Client: The target is a HAD-IA family hydrolase from Actinomycetes: MTGAAPDLRVTGVSPEAVVFDCDGVLVDSEPLSNAIFAQVITEEGLLTTFEDSVRLYLGRSNAESAAQIEAALGRPLRTDLIGEYERRAAAAFCKELTAVPGVRELLDELAAAGTPRCVASSGTPEEIALRLEITRLGHYFGDHVYSASMVPRGKPEPELFLHAAAQLGVDPAQCVLIEDSRYGVRGGKAAGMTVIGMAALVSAEDLRAAGADHVVDEMPQVRKLLGL

The starting binder is this nanobody: QVQLQESGGGLVQAGGSLRLSCAVSGITVSDYDVYWYRQAPGKQRELVAIIETDGFTNYADSAKGRFTISRDNTKNTVYLQMDNLKPEDTAVYYCNAFRGRKSYWGQGTQVTVSS

How does it sit?

Consultant: The structures and binding effects here, however plausible, are computed rather than measured. Numbering is sequential along each chain, not by an antibody scheme.

The binder's Y35, L47 and I50 surround target L56, while its Q44 and R45 hydrogen-bond to the target's backbone. Binder Y37, F98, S103 and W105 cover a target helix bearing A67, Q68, A71 and A72. In the binder's CDR2 loop, E52, D54 and F56 face a positive patch formed by target R182 and R186.

Client: What does the binder mutation F56E do?

Consultant: F56 rests against target R182 and D206. With glutamate there, the mutant ranks far lower than the start, which remains the parent sequence. No reliable binding arrangement emerges. A negative charge near arginine looks attractive, but it apparently cannot replace the ring's broad surface.

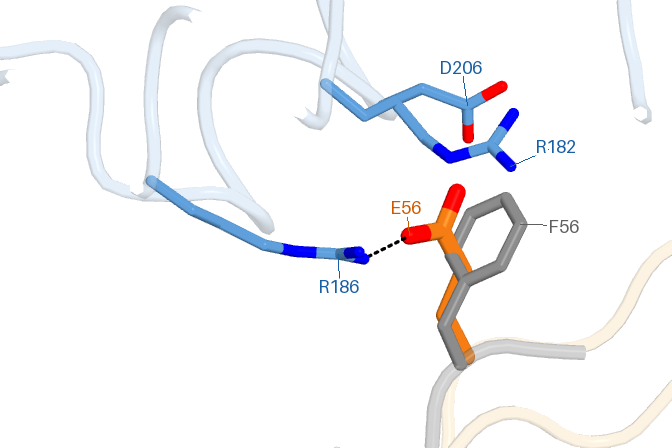
F56E with target R182, R186 and D206, showing the old side chain in gray, the new in orange and target residues in blue. Each close-up shows one of several predicted models, with close polar atoms joined by dashes; some don't hold up in repeat predictions, and the text doesn't count them.

Client: And the opposite charge, F56R?

Consultant: Replacing the same ring with arginine is predicted to diminish binding greatly, and the binder's placement is again uncertain. Since both charges fare badly, losing the aromatic packing is the simplest explanation.

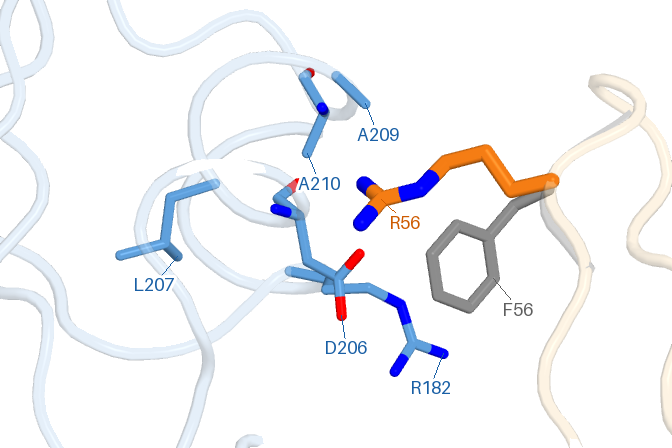
F56R laid onto the parent's pose, with target R182, D206 and their neighbors.

Client: What about Y59V?

Consultant: Binder Y59, in CDR2, hydrogen-bonds to target R55 through its backbone. Predicted affinity is about the same, so the parent sequence stays. Valine only grazes R55, while binder T53 gains a hydrogen bond to target R186. The tyrosine ring seems to contribute little.

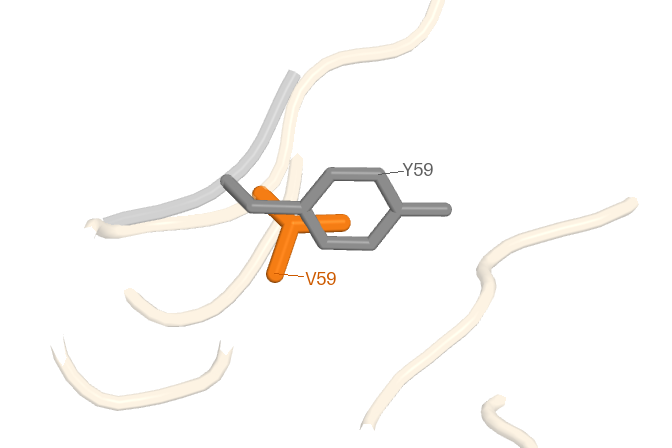
The Y59V mutation, with no target residue near enough to draw.

Client: Suppose E52V and T53D come together?

Consultant: Binder E52 forms salt bridges with target R182 and R186 and a hydrogen bond with Y183, while binder T53 just brushes R186. This mutant is expected to be a much weaker binder and is dropped. It has no dependable pose. Valine cannot form salt bridges, which may be the cause, but this pair alone cannot separate the mutations.

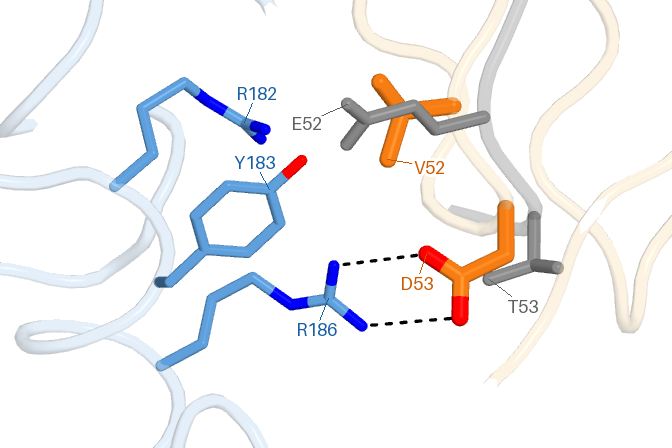
E52V and T53D with target R182, Y183 and R186.

Client: What does T53D do alone?

Consultant: Now only the threonine at the edge of target R186 changes. The modelled interface improves greatly, and this becomes the parent sequence. D53 forms a salt bridge with R186, and binder D54 gains one with target R182. Another carboxylate appears to suit these arginines, which points to E52V as the trouble in the previous mutant.

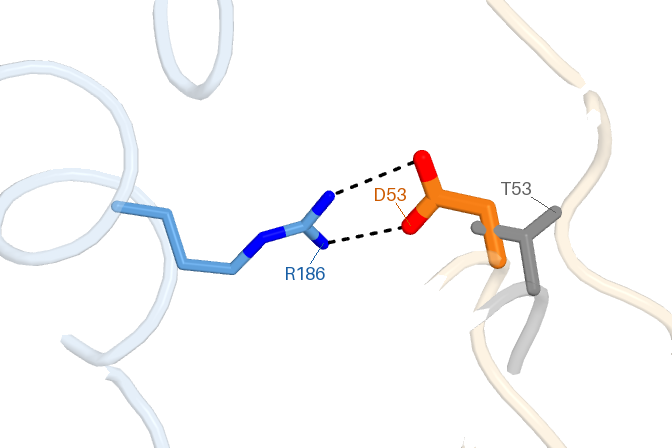
T53D with target R186.

Client: How about D54E with R99K?

Consultant: Binder D54 pairs with target R182 and R186, and binder R99, in CDR3, has only a glancing contact with target E157. The mutant ranks lower and is not kept. E54 bridges only to R186, K99 has no lasting contact, and binder Y37 leaves target L46. Both charges are preserved, so side-chain geometry probably matters, though either mutation could be responsible.

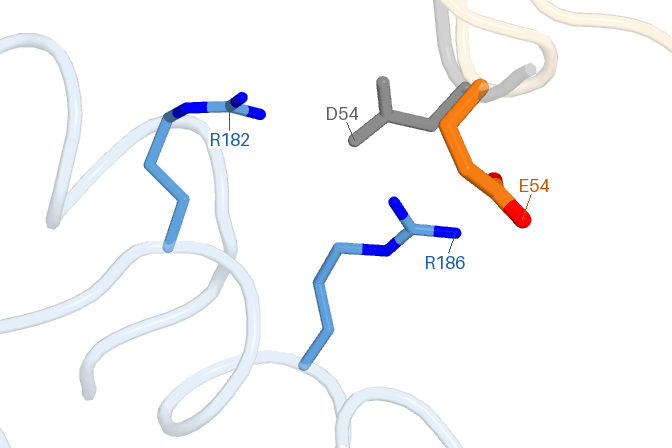
D54E with target R182 and R186.

Client: What happens with F98L?

Consultant: F98, in CDR3, lies along target A67, Q68 and A71. Predicted affinity is lower with leucine, which keeps only the Q68 contact. Although still hydrophobic, it probably covers the flat surface around the small alanines less well than a ring does.

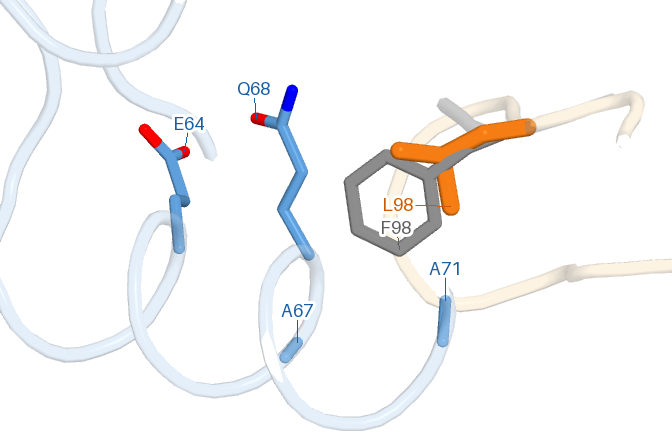
F98L with target E64, A67, Q68 and A71.

Client: And E52Y?

Consultant: In the parent sequence, E52 bridges to target R182 and R186. The modelled interface deteriorates sharply. Tyrosine leans on R182 and hydrogen-bonds to the backbone of target R55. Binder L47 gains contact with target D52, and binder F56 with target E205 and A209. However, binder D54 loses R186, and binder Y37 loses target L46. The added contacts apparently cannot repay the lost charge pairing.

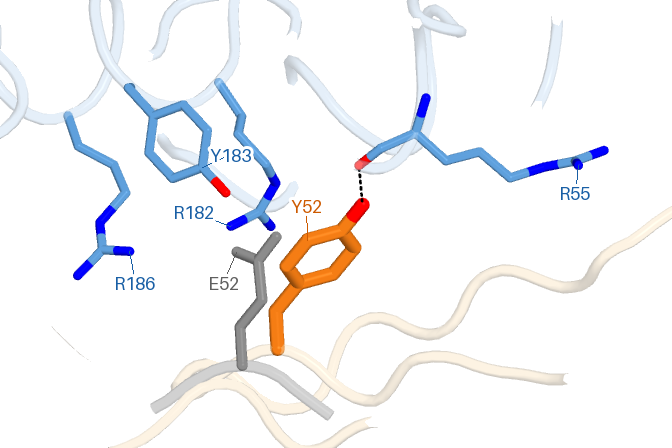
E52Y with target R55, R182, Y183 and R186.

Client: What does Y59Q give?

Consultant: It replaces the tyrosine whose backbone bonds to target R55. The ranking is essentially unchanged, and the parent sequence stays. Glutamine keeps that bond, which needs no particular side chain. Valine loses it at no evident net cost, so this position seems tolerant.

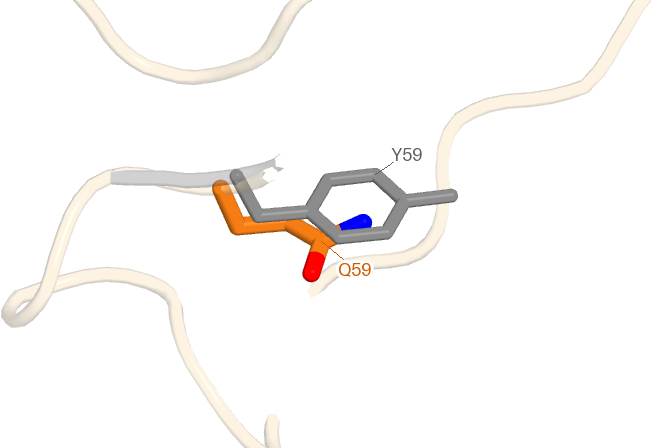
The Y59Q mutation, with no target residue within drawing range.

Client: How does Y35R fare?

Consultant: Y35, in CDR1, sits against target L56 and hydrogen-bonds to target Q68. The mutant is expected to be a far weaker binder, and it cannot be placed with confidence. Tyrosine offers a ring to the leucine and a hydroxyl to the glutamine, a combination that a flexible, charged arginine probably cannot imitate.

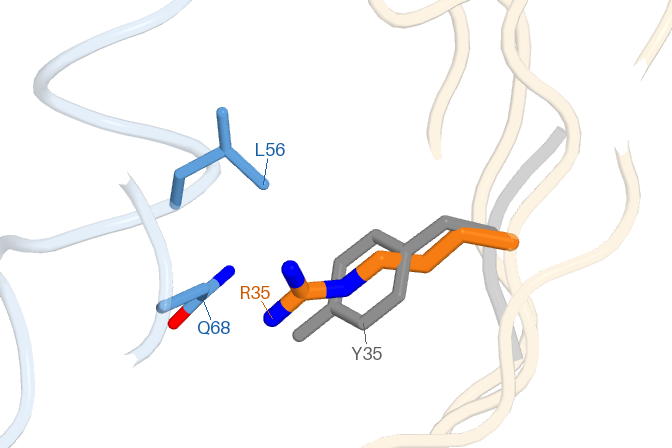
Y35R laid onto the parent's pose, with target L56 and Q68.

Client: What about F98N?

Consultant: This exchanges the ring over target A67, Q68 and A71 for a small amide. Predicted affinity is much lower. No trustworthy pose is available, but asparagine lacks the hydrophobic bulk that leucine partly retains, which plausibly explains the larger drop.

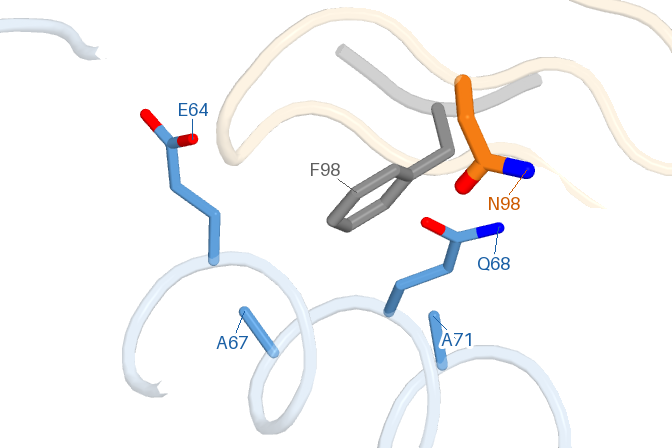
F98N with target E64, A67, Q68 and A71.

Client: And F56D together with F98S?

Consultant: Binder F56 meets target R182 and D206, while binder F98 covers the target helix around Q68. The pair ranks far lower, leaving the complex poorly defined. Removing either ring is costly in earlier mutants, so both losses may contribute, in unknown shares.

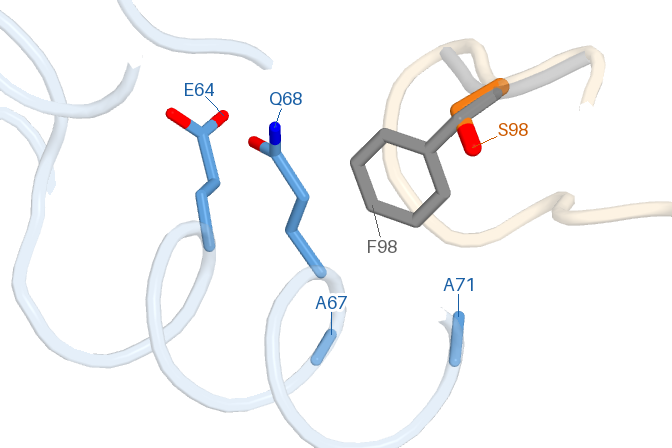
F98S laid onto the parent's pose, with target E64, A67, Q68 and A71.

Client: What is the effect of D54Q?

Consultant: D54 forms salt bridges with target R182 and R186 and also nestles against the latter. Glutamine is predicted to diminish binding. It still touches R186, but the salt bridges are gone, suggesting that polarity without charge is insufficient here.

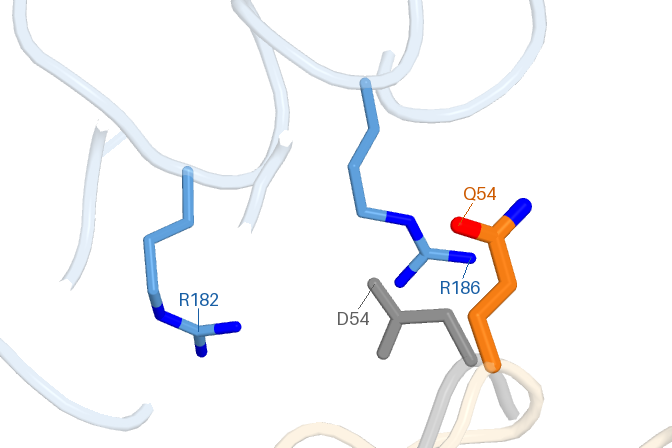
D54Q with target R182 and R186.

Client: And D54L?

Consultant: The same aspartate, paired with both target arginines, becomes hydrophobic. The modelled interface deteriorates severely. Leucine hardly reaches R186, and binder Y37 loses target L46. It offers neither charge nor side-chain hydrogen bonding, which may be why it fares worse than glutamine.

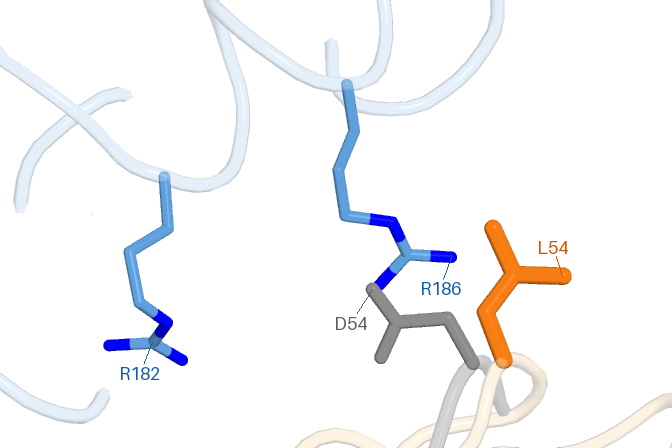
D54L with target R182 and R186.

Client: What about F98Y with G100D?

Consultant: Binder F98 contacts target A67, Q68 and A71, while G100, also in CDR3, has no steady partner. Together the mutations are predicted to boost binding greatly, and both join T53D in the parent sequence. Y98 lies against Q68 and A71, and D100 lightly touches target R153. Keeping a ring while adding an acid near an arginine may help, but these modest contacts do not explain so large a gain, and neither mutation can be credited alone.

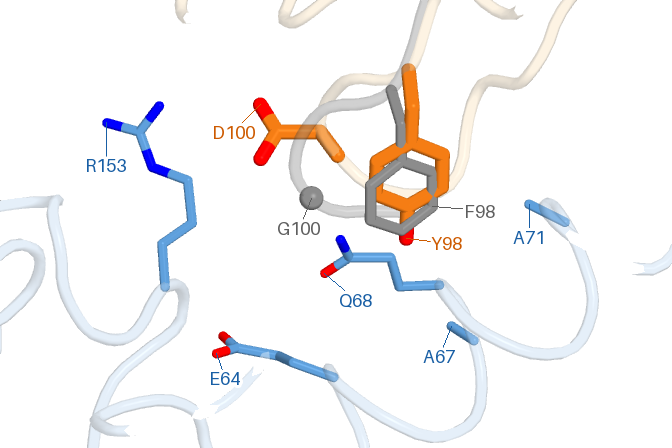
F98Y and G100D with target E64, A67, Q68, A71 and R153.

Client: What does S103G do?

Consultant: Binder S103, in CDR3, rests on target A71. The mutant ranks higher and becomes the parent sequence. Glycine scarcely meets A71, and binder N96 now contacts that alanine as Y98 leaves it. Binder L47 gains target D52, and binder I50 gains target R55. Binder R101 loses target A67, while binder R99 no longer sits near the like charge of target R186. Glycine's small size and flexibility may let the loop settle more comfortably.

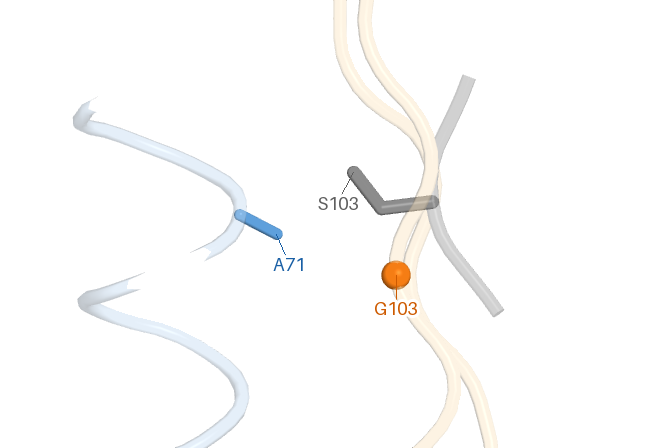
S103G with target A71.

Client: And N96L with Y98S?

Consultant: Binder N96 touches target A71. In this parent sequence, Y98 lies against target R60, A67 and Q68 and hydrogen-bonds to the backbone of target E64. Predicted affinity is far lower, with no convincing placement, so neither mutation is kept. Losing the ring fits the other results at position 98, though N96L may also contribute.

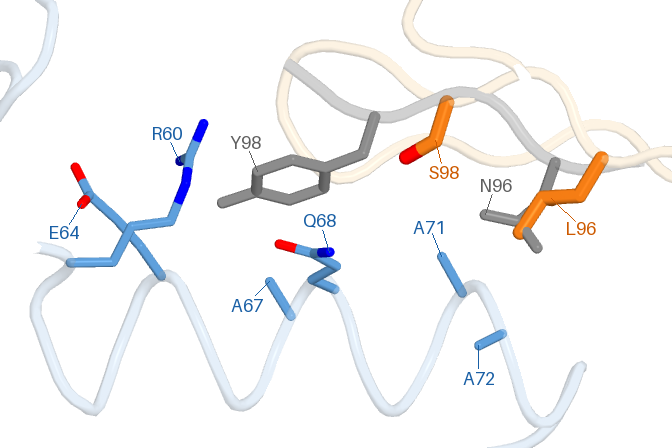
N96L and Y98S with target R60, E64, A67, Q68, A71 and A72.

Client: Which design ranks best overall?

Consultant: The one carrying T53D, F98Y, G100D and S103G: QVQLQESGGGLVQAGGSLRLSCAVSGITVSDYDVYWYRQAPGKQRELVAIIEDDGFTNYADSAKGRFTISRDNTKNTVYLQMDNLKPEDTAVYYCNAYRDRKGYWGQGTQVTVSS

It is expected to be a much stronger binder than the start, and its interface is modelled with confidence. Alongside the CDR2 salt bridges, binder D33 pairs with target R60 and binder R99 with target E157. Some like charges remain close, including binder D61 and target E51.

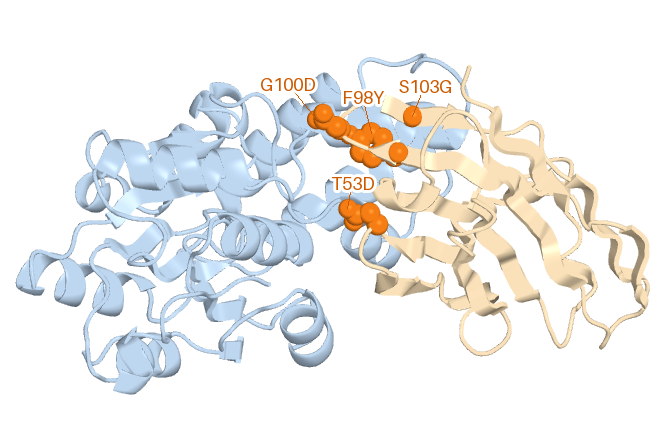
The whole final complex, with the target pale blue, the binder pale orange and the side chains that differ from the start as orange spheres.

Client: So what does this target want from a binder?

Consultant: The predictions favor an acidic CDR2, with binder E52, D53 and D54 facing target R182 and R186. They also favor aromatic side chains: binder Y35 against target L56 and Q68, binder F56 against target R182 and D206, and a ring at binder position 98 along the target's Q68 helix. In CDR3, the preferred combination is Y98 with D100, plus a small glycine at 103. Binder position 59 tolerates both valine and glutamine, while the framework contacts remain untested.

The changes to avoid, according to these predictions, are neutral residues at binder positions 52 and 54, and charged or smaller nonaromatic replacements for the rings at 35, 56 and 98, even where a complementary charge lies nearby on the target.